Student: The target is a hemerythrin-like domain-containing protein from Acidobacteriota.

Target sequence: MEFVEWTEKYTVGNPLIDAYHHIFFQMVTEFRRAMAEEQPPPMEDRIEFLVDYTLMHFDSEERWMAKVGYPDLEAHKEVHQNFRERMKELQRRYKHEPGSVTAEEVLYLVQDWFGHHILGTDMEFKGYGNPG

Starting nanobody, numbered sequentially: QVQLVESGGGLVQAGGSLRLSCAASERPVVLNTMGWFRQAPGKEREFVAAIRWDDGSTDYADSVKGRFTISRDNNKNTISLQMNSLKPEDTAVYYCAASPFSSLKRMRLFVLHWGQGTQVTVSS

Co-folded model of the target and the binder:
């Protein structure tokens, strides 16, 4: 699987949201590093860290969109909700059948989805609510 | 982006005190918790103390409770660790750490940014 790293192309123009996005890529890099150790930490904990950070990011983004009156807020929340549900299913599958979930699968789901989400759906609010 | 710079380490006699400081190069907008870990020679890095930026809540390892105090200065983007009643067992490299999580329990388990470390040596 190819790595996706932060570059300026992911910038949406809101400093807080851009910081959450930048740190998200760092969280993915740390997940990859941890799972590559000779004695990896429990993958369940690492999945939980990724999920919890994603939820913090979604909550922050949605709050900002509400504050500025972003007209497509509800459609954006539905995109976030669909991903929340996919992550919940992955966690349930790991809990019931740990051998059925690999680190590569987790990385692909999170990295690929989030990169497309930022470059697509999040870019729709680029510049909204800013004077420039 | 975020750089953590520790200071205040050094050599001190058992029973003495030191104060460590850690300056963050930027305001920690999404780095909700900061703290200190330490690593003694031949041992794994271990949690010492953490503080939450928004309300100043703290958490401590049992081995340092009552002797160490973590504090923050929001105006300077710094945290400090006051270390009293130092013991030879406190000898270690002390690392400043930052985490995006608001939970102090999660700070113990997940650190995103590390400082370069500062040596503390407690002689008997």
């Amino acid at each position: 699987m190819e790595f996706v790293e932060w570059t300026e192309k992911y910038t949406v123009g809101n400093p807080l949201i851009d910081a959450y996005h930048h740190i998200f890529f760092q969280m993915v890099t740390e997940f990859r590093r941890a799972m590559a150790e000779e004695q990896p930490p429990p993958m369940e904990d690492r999945i939980e860290f990724l999920v919890d950070y994603t939820l913090m990011h979604f909550d922050s983004e949605e709050r900002w969109m509400a504050k500025v009156g972003y007209p497509d807020l509800e459609a954006h929340k539905e995109v976030h909700q669909n991903f929340r549900e996919r992550m919940k299913e992955l966690q349930r599958r790991y809990k019931h059948e740990p051998g059925s979930v690999t680190a590569e699968e987790v990385l692909y789901l999170v990295q690929d989805w989030f990169g497309h989400h930022i470059l697509g759906t999040d870019m729709e609010f680029k510049g909204y609510g800013n004077p420039g | 982006q975020v750089q953590l710079v520790e200071s205040g380490g050094g050599l001190v006699q058992a029973g003495g005190s030191l104060r460590l400081s850690c300056a963050a190069s930027e305001r920690p907008v999404v780095l909700n918790t900061m703290g200190w870990f330490r690593q003694a020679p031949g041992k794994e890095r271990e949690f010492v103390a953490a503080i939450r930026w928004d309300d100043g809540s703290t958490d401590y390892a049992d081995s340092v409770k009552g002797r160490f105090t973590i504090s923050r200065d929001n105006n300077k983007n710094t945290i400090s660790l006051q270390m009293n009643s130092l013991k030879p067992e406190d000898t270690a490299v002390y690392y400043c750490a930052a985490s995006p999580f608001s939970s102090l329990k999660r700070m113990r388990l997940f650190v995103l940014h590390w400082g370069q470390g500062t040596q503390v040596t407690v002689s008997s």

Tutor: Every structure and outcome here comes from computational prediction, with no binding measured.

Student: What comes of changing the binder's Pro100 to Leu and Phe110 to Trp?

Tutor: The pair is predicted to weaken binding. In these CDR3 positions, proline rests against target Ile23 and Tyr53, and phenylalanine against target Met27, Glu30 and Phe49. The variant has no reliable placement; a looser loop or an oversized ring could be responsible.

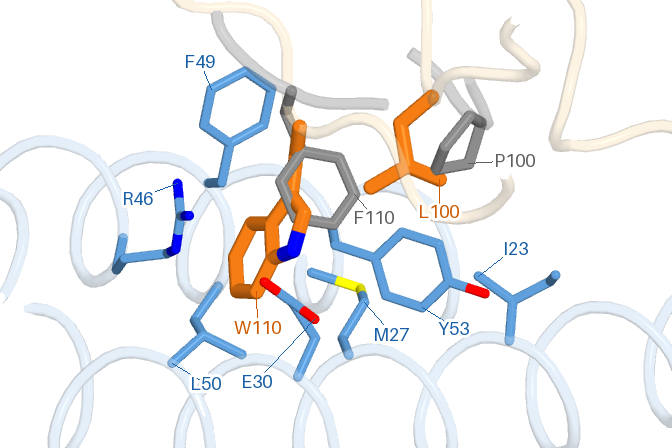
Pro100 to Leu and Phe110 to Trp near target Ile23, Met27, Phe49 and Tyr53, with old side chains gray, new ones orange and target residues blue. Here and below, any dashes link polar atoms that lie close in one sampled model; a bond that most other predictions lack is treated as absent in the text.

Student: What about Val29 to Thr with Leu31 to Gly, in CDR1?

Tutor: That ranks far worse. Val29 only grazes target Leu16, while Leu31 lies against target Ile23. The new pose is uncertain, but glycine removes a hydrophobic side chain and adds flexibility, either of which might be costly.

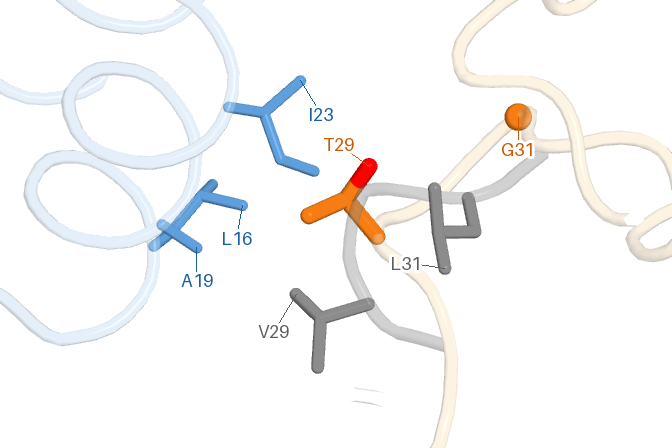
Val29 to Thr and Leu31 to Gly, overlaid on the earlier pose, near target Leu16, Ala19 and Ile23.

Student: And Val30 to Pro, Phe101 to Leu and Leu109 to Phe?

Tutor: These are expected to hurt badly, and leave no dependable pose. Val30 normally meets target Ala19, Tyr20 and Ile23; Phe101 spans target Met27, Phe49, Asp52, Tyr53 and Met56; Leu109 touches target Phe49. With three hydrophobic contacts altered together, none can be singled out.

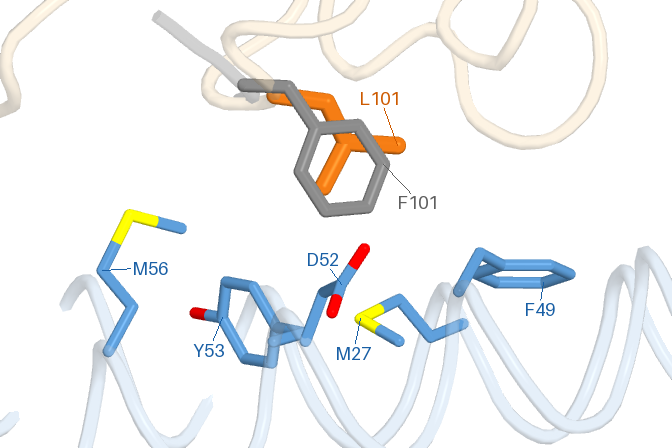
Phe101 to Leu among target Met27, Phe49, Asp52, Tyr53 and Met56.

Student: How do Phe101 to Trp, Arg106 to Tyr and Leu112 to Phe fare?

Tutor: They rank worse, with the binder's position unresolved. Tyrosine cannot replace Arg106's salt bridges to target Glu48 and Asp52. Larger rings might also crowd Phe101's site, or Leu112's against target Ile23, Gln26 and Met27.

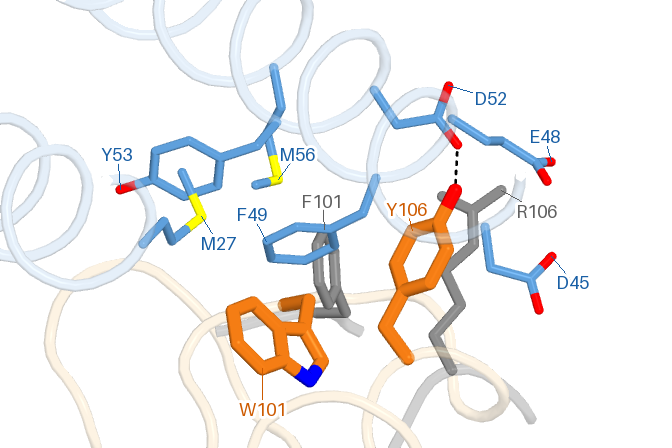
Phe101 to Trp and Arg106 to Tyr near target Glu48, Phe49, Asp52 and Tyr53.

Student: What does Arg106 to Lys do by itself?

Tutor: It is predicted to strengthen binding, and becomes the incumbent, the design to beat. Lysine keeps the salt bridge to target Asp52, while giving up arginine's contacts with target Glu48 and Phe49. Perhaps its smaller charged tip fits more easily, though the contacts alone don't explain the gain.

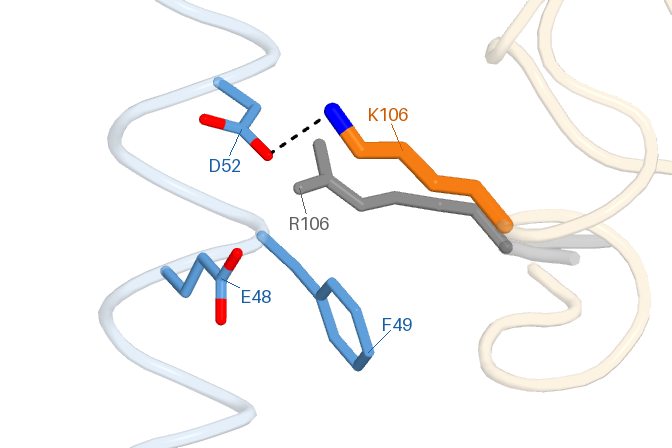
Arg106 to Lys beside target Glu48, Phe49 and Asp52.

Student: Suppose we add Val29 to Trp, Leu31 to Tyr and Pro100 to Ile?

Tutor: The trial ranks far below the incumbent. The original residues touch target Leu16 (faintly), Ile23 and Tyr53, respectively, and their replacements cannot be placed with confidence. Added bulk in CDR1 or the loss of proline's rigidity are possible causes.

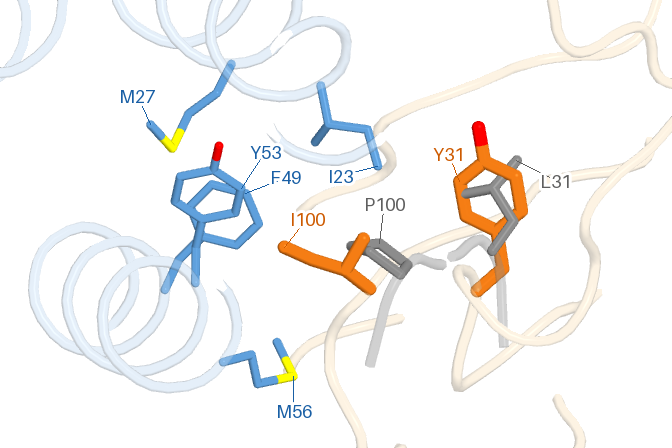
Leu31 to Tyr and Pro100 to Ile near target Ile23, Met27 and Tyr53.

Student: What about Pro28 to Asn in CDR1 with Asp54 to Ser in CDR2?

Tutor: This is expected to help, and both changes stay. Asn28 reaches target Ile23, where proline had no lasting contact, and binder Val30 gains target Tyr53. Position 54 stays off the target. CDR1 may be settling more closely, but the credit cannot be divided.

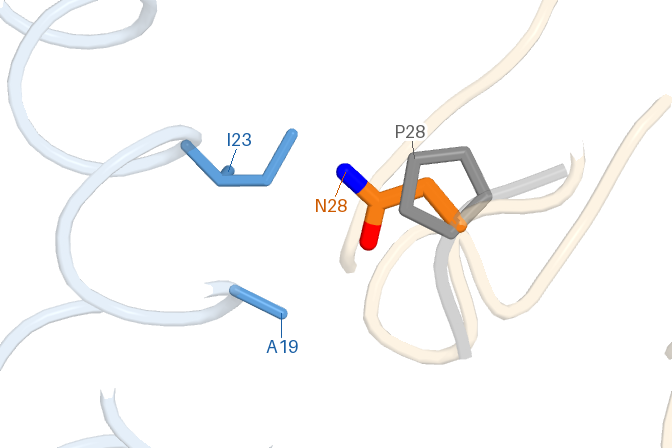
Pro28 to Asn beside target Ala19 and Ile23.

Student: And Phe101 to Glu alone?

Tutor: Predicted binding weakens sharply, and no convincing pose remains. The ring sits among the target's methionines and aromatic residues. Glutamate would probably bury a charge there, close to the like charge of target Asp52.

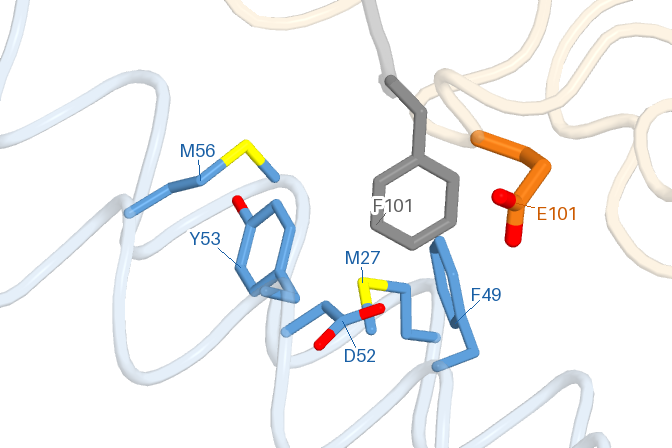
Phe101 to Glu among target Met27, Phe49, Asp52, Tyr53 and Met56.

Student: How does Val29 to Glu do with Phe110 to Leu?

Tutor: It ranks much worse, without a trustworthy placement. Val29 merely brushes target Leu16, whereas Phe110 covers target Met27, Glu30 and Phe49. That makes the lost ring the likelier cause, though this pair cannot prove it.

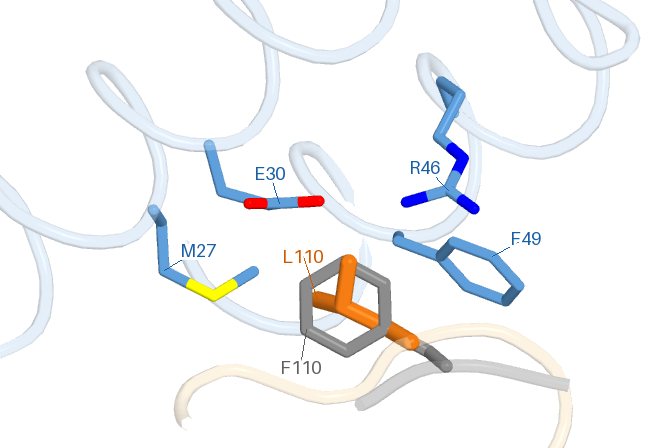
Phe110 to Leu, overlaid on the earlier pose, near target Met27, Glu30, Arg46 and Phe49.

Student: What if Val29 to Glu comes with Met107 to Phe instead?

Tutor: That ranks better and becomes the incumbent. Glu29 skims target Leu16 as valine did, and neither residue at 107, in CDR3, holds a contact. The gain has no clear explanation, but glutamate is evidently tolerated at 29.

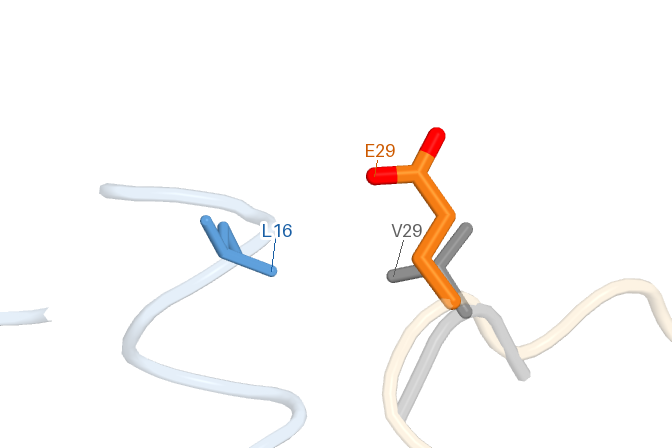
Val29 to Glu beside target Leu16.

Student: What happens with Asn28 to Tyr and Lys106 to His?

Tutor: They are expected to hurt considerably, and the pose becomes doubtful. In the incumbent, Asn28 lightly touches target Ala19 and Ile23, while Lys106 leans on target Phe49 and pairs with Asp52. Shorter, mostly neutral histidine would struggle to keep that salt bridge, though tyrosine's bulk could also matter.

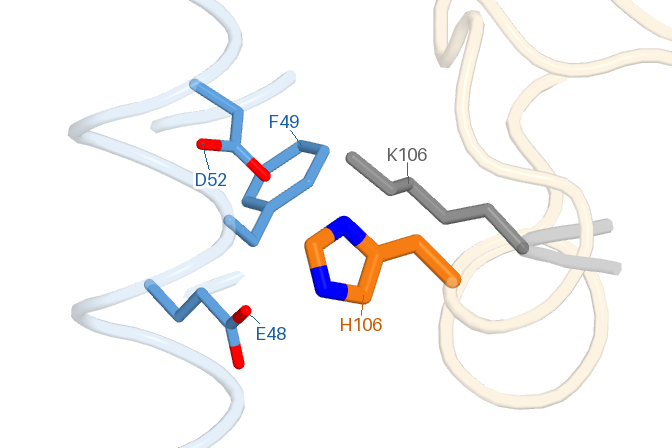
Lys106 to His beside target Glu48, Phe49 and Asp52.

Student: And Asn32 to Lys in CDR1 with Lys105 to Arg in CDR3?

Tutor: Predicted binding is essentially unchanged, so the incumbent stands. Position 32 trades a faint touch on target Met56 for one on Tyr20, and 105 makes no steady contact either way.

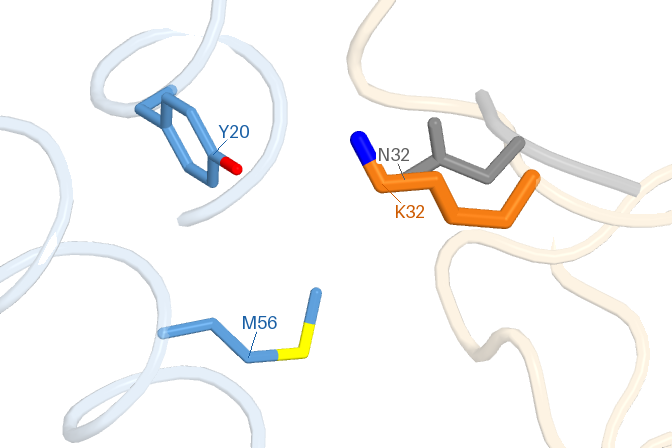
Asn32 to Lys near target Tyr20 and Met56.

Student: What does Phe110 to Leu do alone?

Tutor: It is predicted to weaken binding greatly, again leaving the pose unsettled. This change is therefore enough for a large loss. Leucine is hydrophobic too, but probably cannot cover target Met27, Glu30 and Phe49 as the flat ring does.

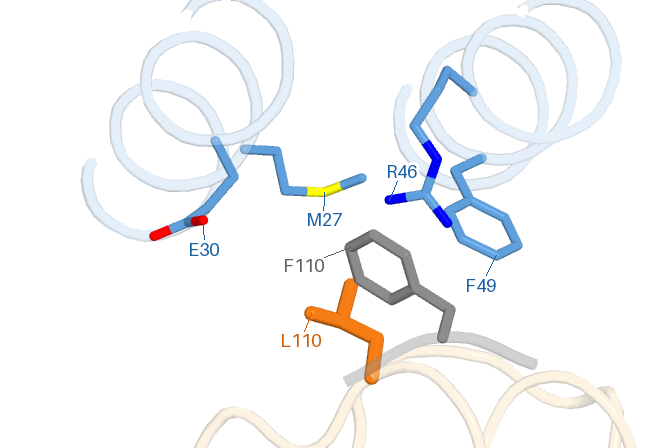
Phe110 to Leu near target Met27, Glu30, Arg46 and Phe49.

Student: Suppose Asn32 to Lys and Lys105 to Arg are joined by Leu104 to Phe?

Tutor: The trio is expected to help, and all three carry forward. Arg105 now forms a salt bridge with target Glu48, Lys32 grazes target Tyr20 and Met56, and binder Leu109 regains target Phe49. Since the other two were neutral together, Phe104 makes the difference in this setting. Like leucine, it has no steady target contact, so it may act by shaping CDR3.

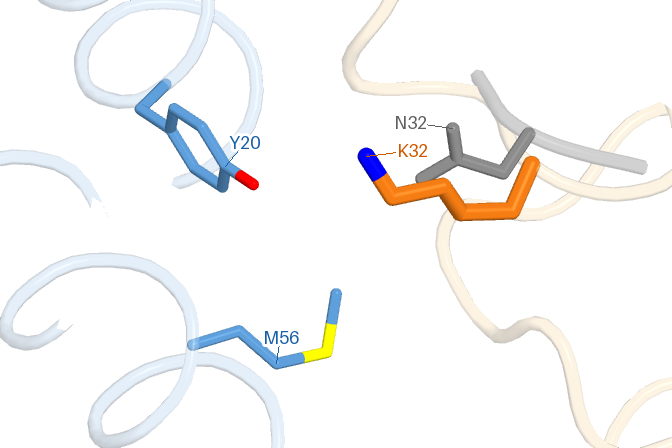
Asn32 to Lys close to target Tyr20 and Met56.

Student: What about Glu29 back to Val, with Leu109 to Tyr?

Tutor: That ranks far worse. Position 29 still brushes target Leu16 and 109 still meets target Phe49, but binder Phe110 loses a contact with target Arg46. Tyrosine may nudge its neighbor aside, although the reversal at 29 could contribute.

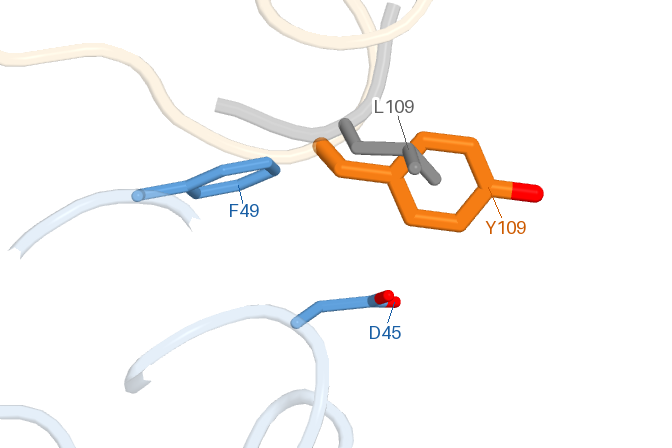
Leu109 to Tyr beside target Asp45 and Phe49.

Student: And Val30 to Ile with Leu112 to Ile?

Tutor: A large drop in binding is predicted. Ile30 gains target Leu16 but loses Tyr53, and Ile112 keeps target Ile23 but loses Gln26 and Met27. A new salt bridge from binder Arg105 to target Asp45 doesn't compensate. Side-chain shape seems to matter even among similar hydrophobic residues.

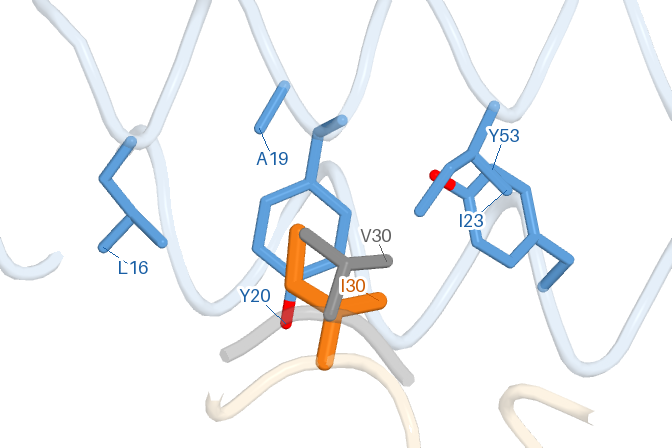
Val30 to Ile among target Leu16, Ala19, Tyr20, Ile23 and Tyr53.

Student: How does Ser57 to Gly fare, in CDR2?

Tutor: It ranks about level with the incumbent and isn't kept. Neither residue engages the target, which fits the lack of effect.

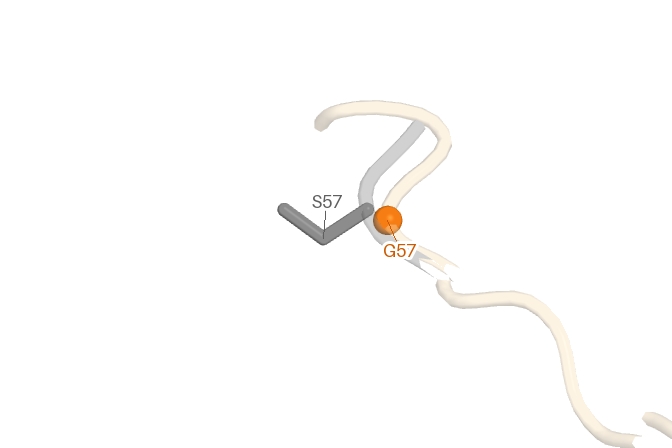
Ser57 to Gly, with no target residue close enough to be drawn.

Student: And Leu31 to Gln?

Tutor: It is expected to hurt. Leucine's firm contact with target Ile23 fades to a light touch, even as binder Lys106 lies closer against target Asp52. A polar amide is probably a poorer partner for that hydrophobic side chain.

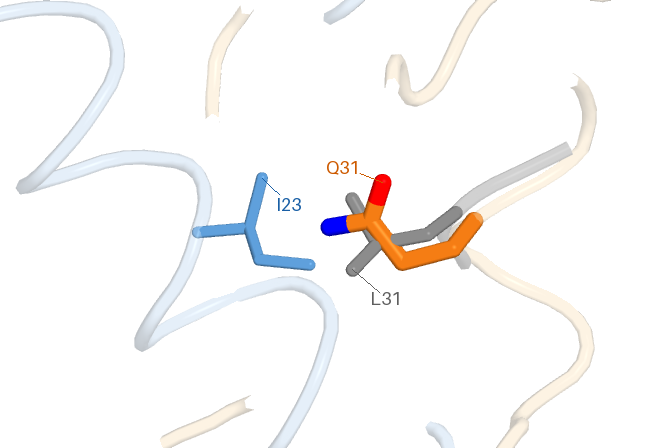
Leu31 to Gln beside target Ile23.

Student: Which design is best overall?

Tutor: The incumbent, which ranks far better than the start and has a confidently predicted interface. It carries Pro28 to Asn, Val29 to Glu, Asn32 to Lys, Asp54 to Ser, Leu104 to Phe, Lys105 to Arg, Arg106 to Lys and Met107 to Phe.

Final sequence: QVQLVESGGGLVQAGGSLRLSCAASERNEVLKTMGWFRQAPGKEREFVAAIRWSDGSTDYADSVKGRFTISRDNNKNTISLQMNSLKPEDTAVYYCAASPFSSFRKFRLFVLHWGQGTQVTVSS

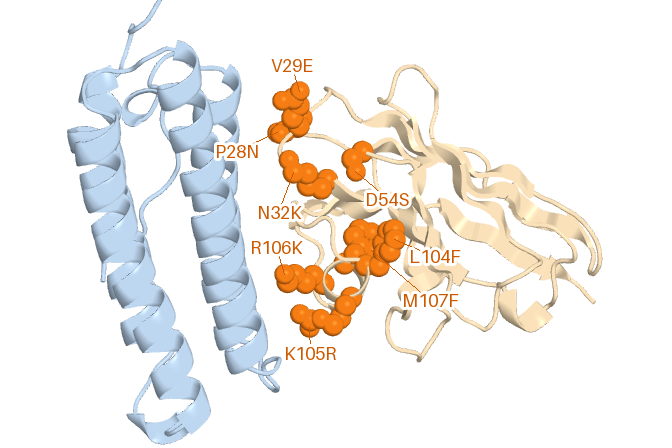
The final complex, with the target pale blue, the binder pale orange and side chains that differ from the start as orange spheres.

Student: So what does this target want from a binder?

Tutor: The predictions favor hydrophobic side chains fitted to its helices around Ile23, Met27, Phe49 and Tyr53. On the binder, that means phenylalanine at 101 and 110 and leucine at 31, each supported by a single change. Val30, Pro100, Leu109 and Leu112 complete the patch and look worth keeping, though they were only altered in combinations.

At the edge, the predictions favor positive charge, with binder Lys106 facing target Asp52 and binder Arg105 facing target Glu48. Binder Gln1 and His113 add hydrogen bonds to target His22 and Gln26, respectively. They argue against a negative charge at 101, leucine at 110 or glutamine at 31, and suggest caution with extra bulk in the patch. Gains are more likely around its margins, including loop positions that make no steady contact with the target.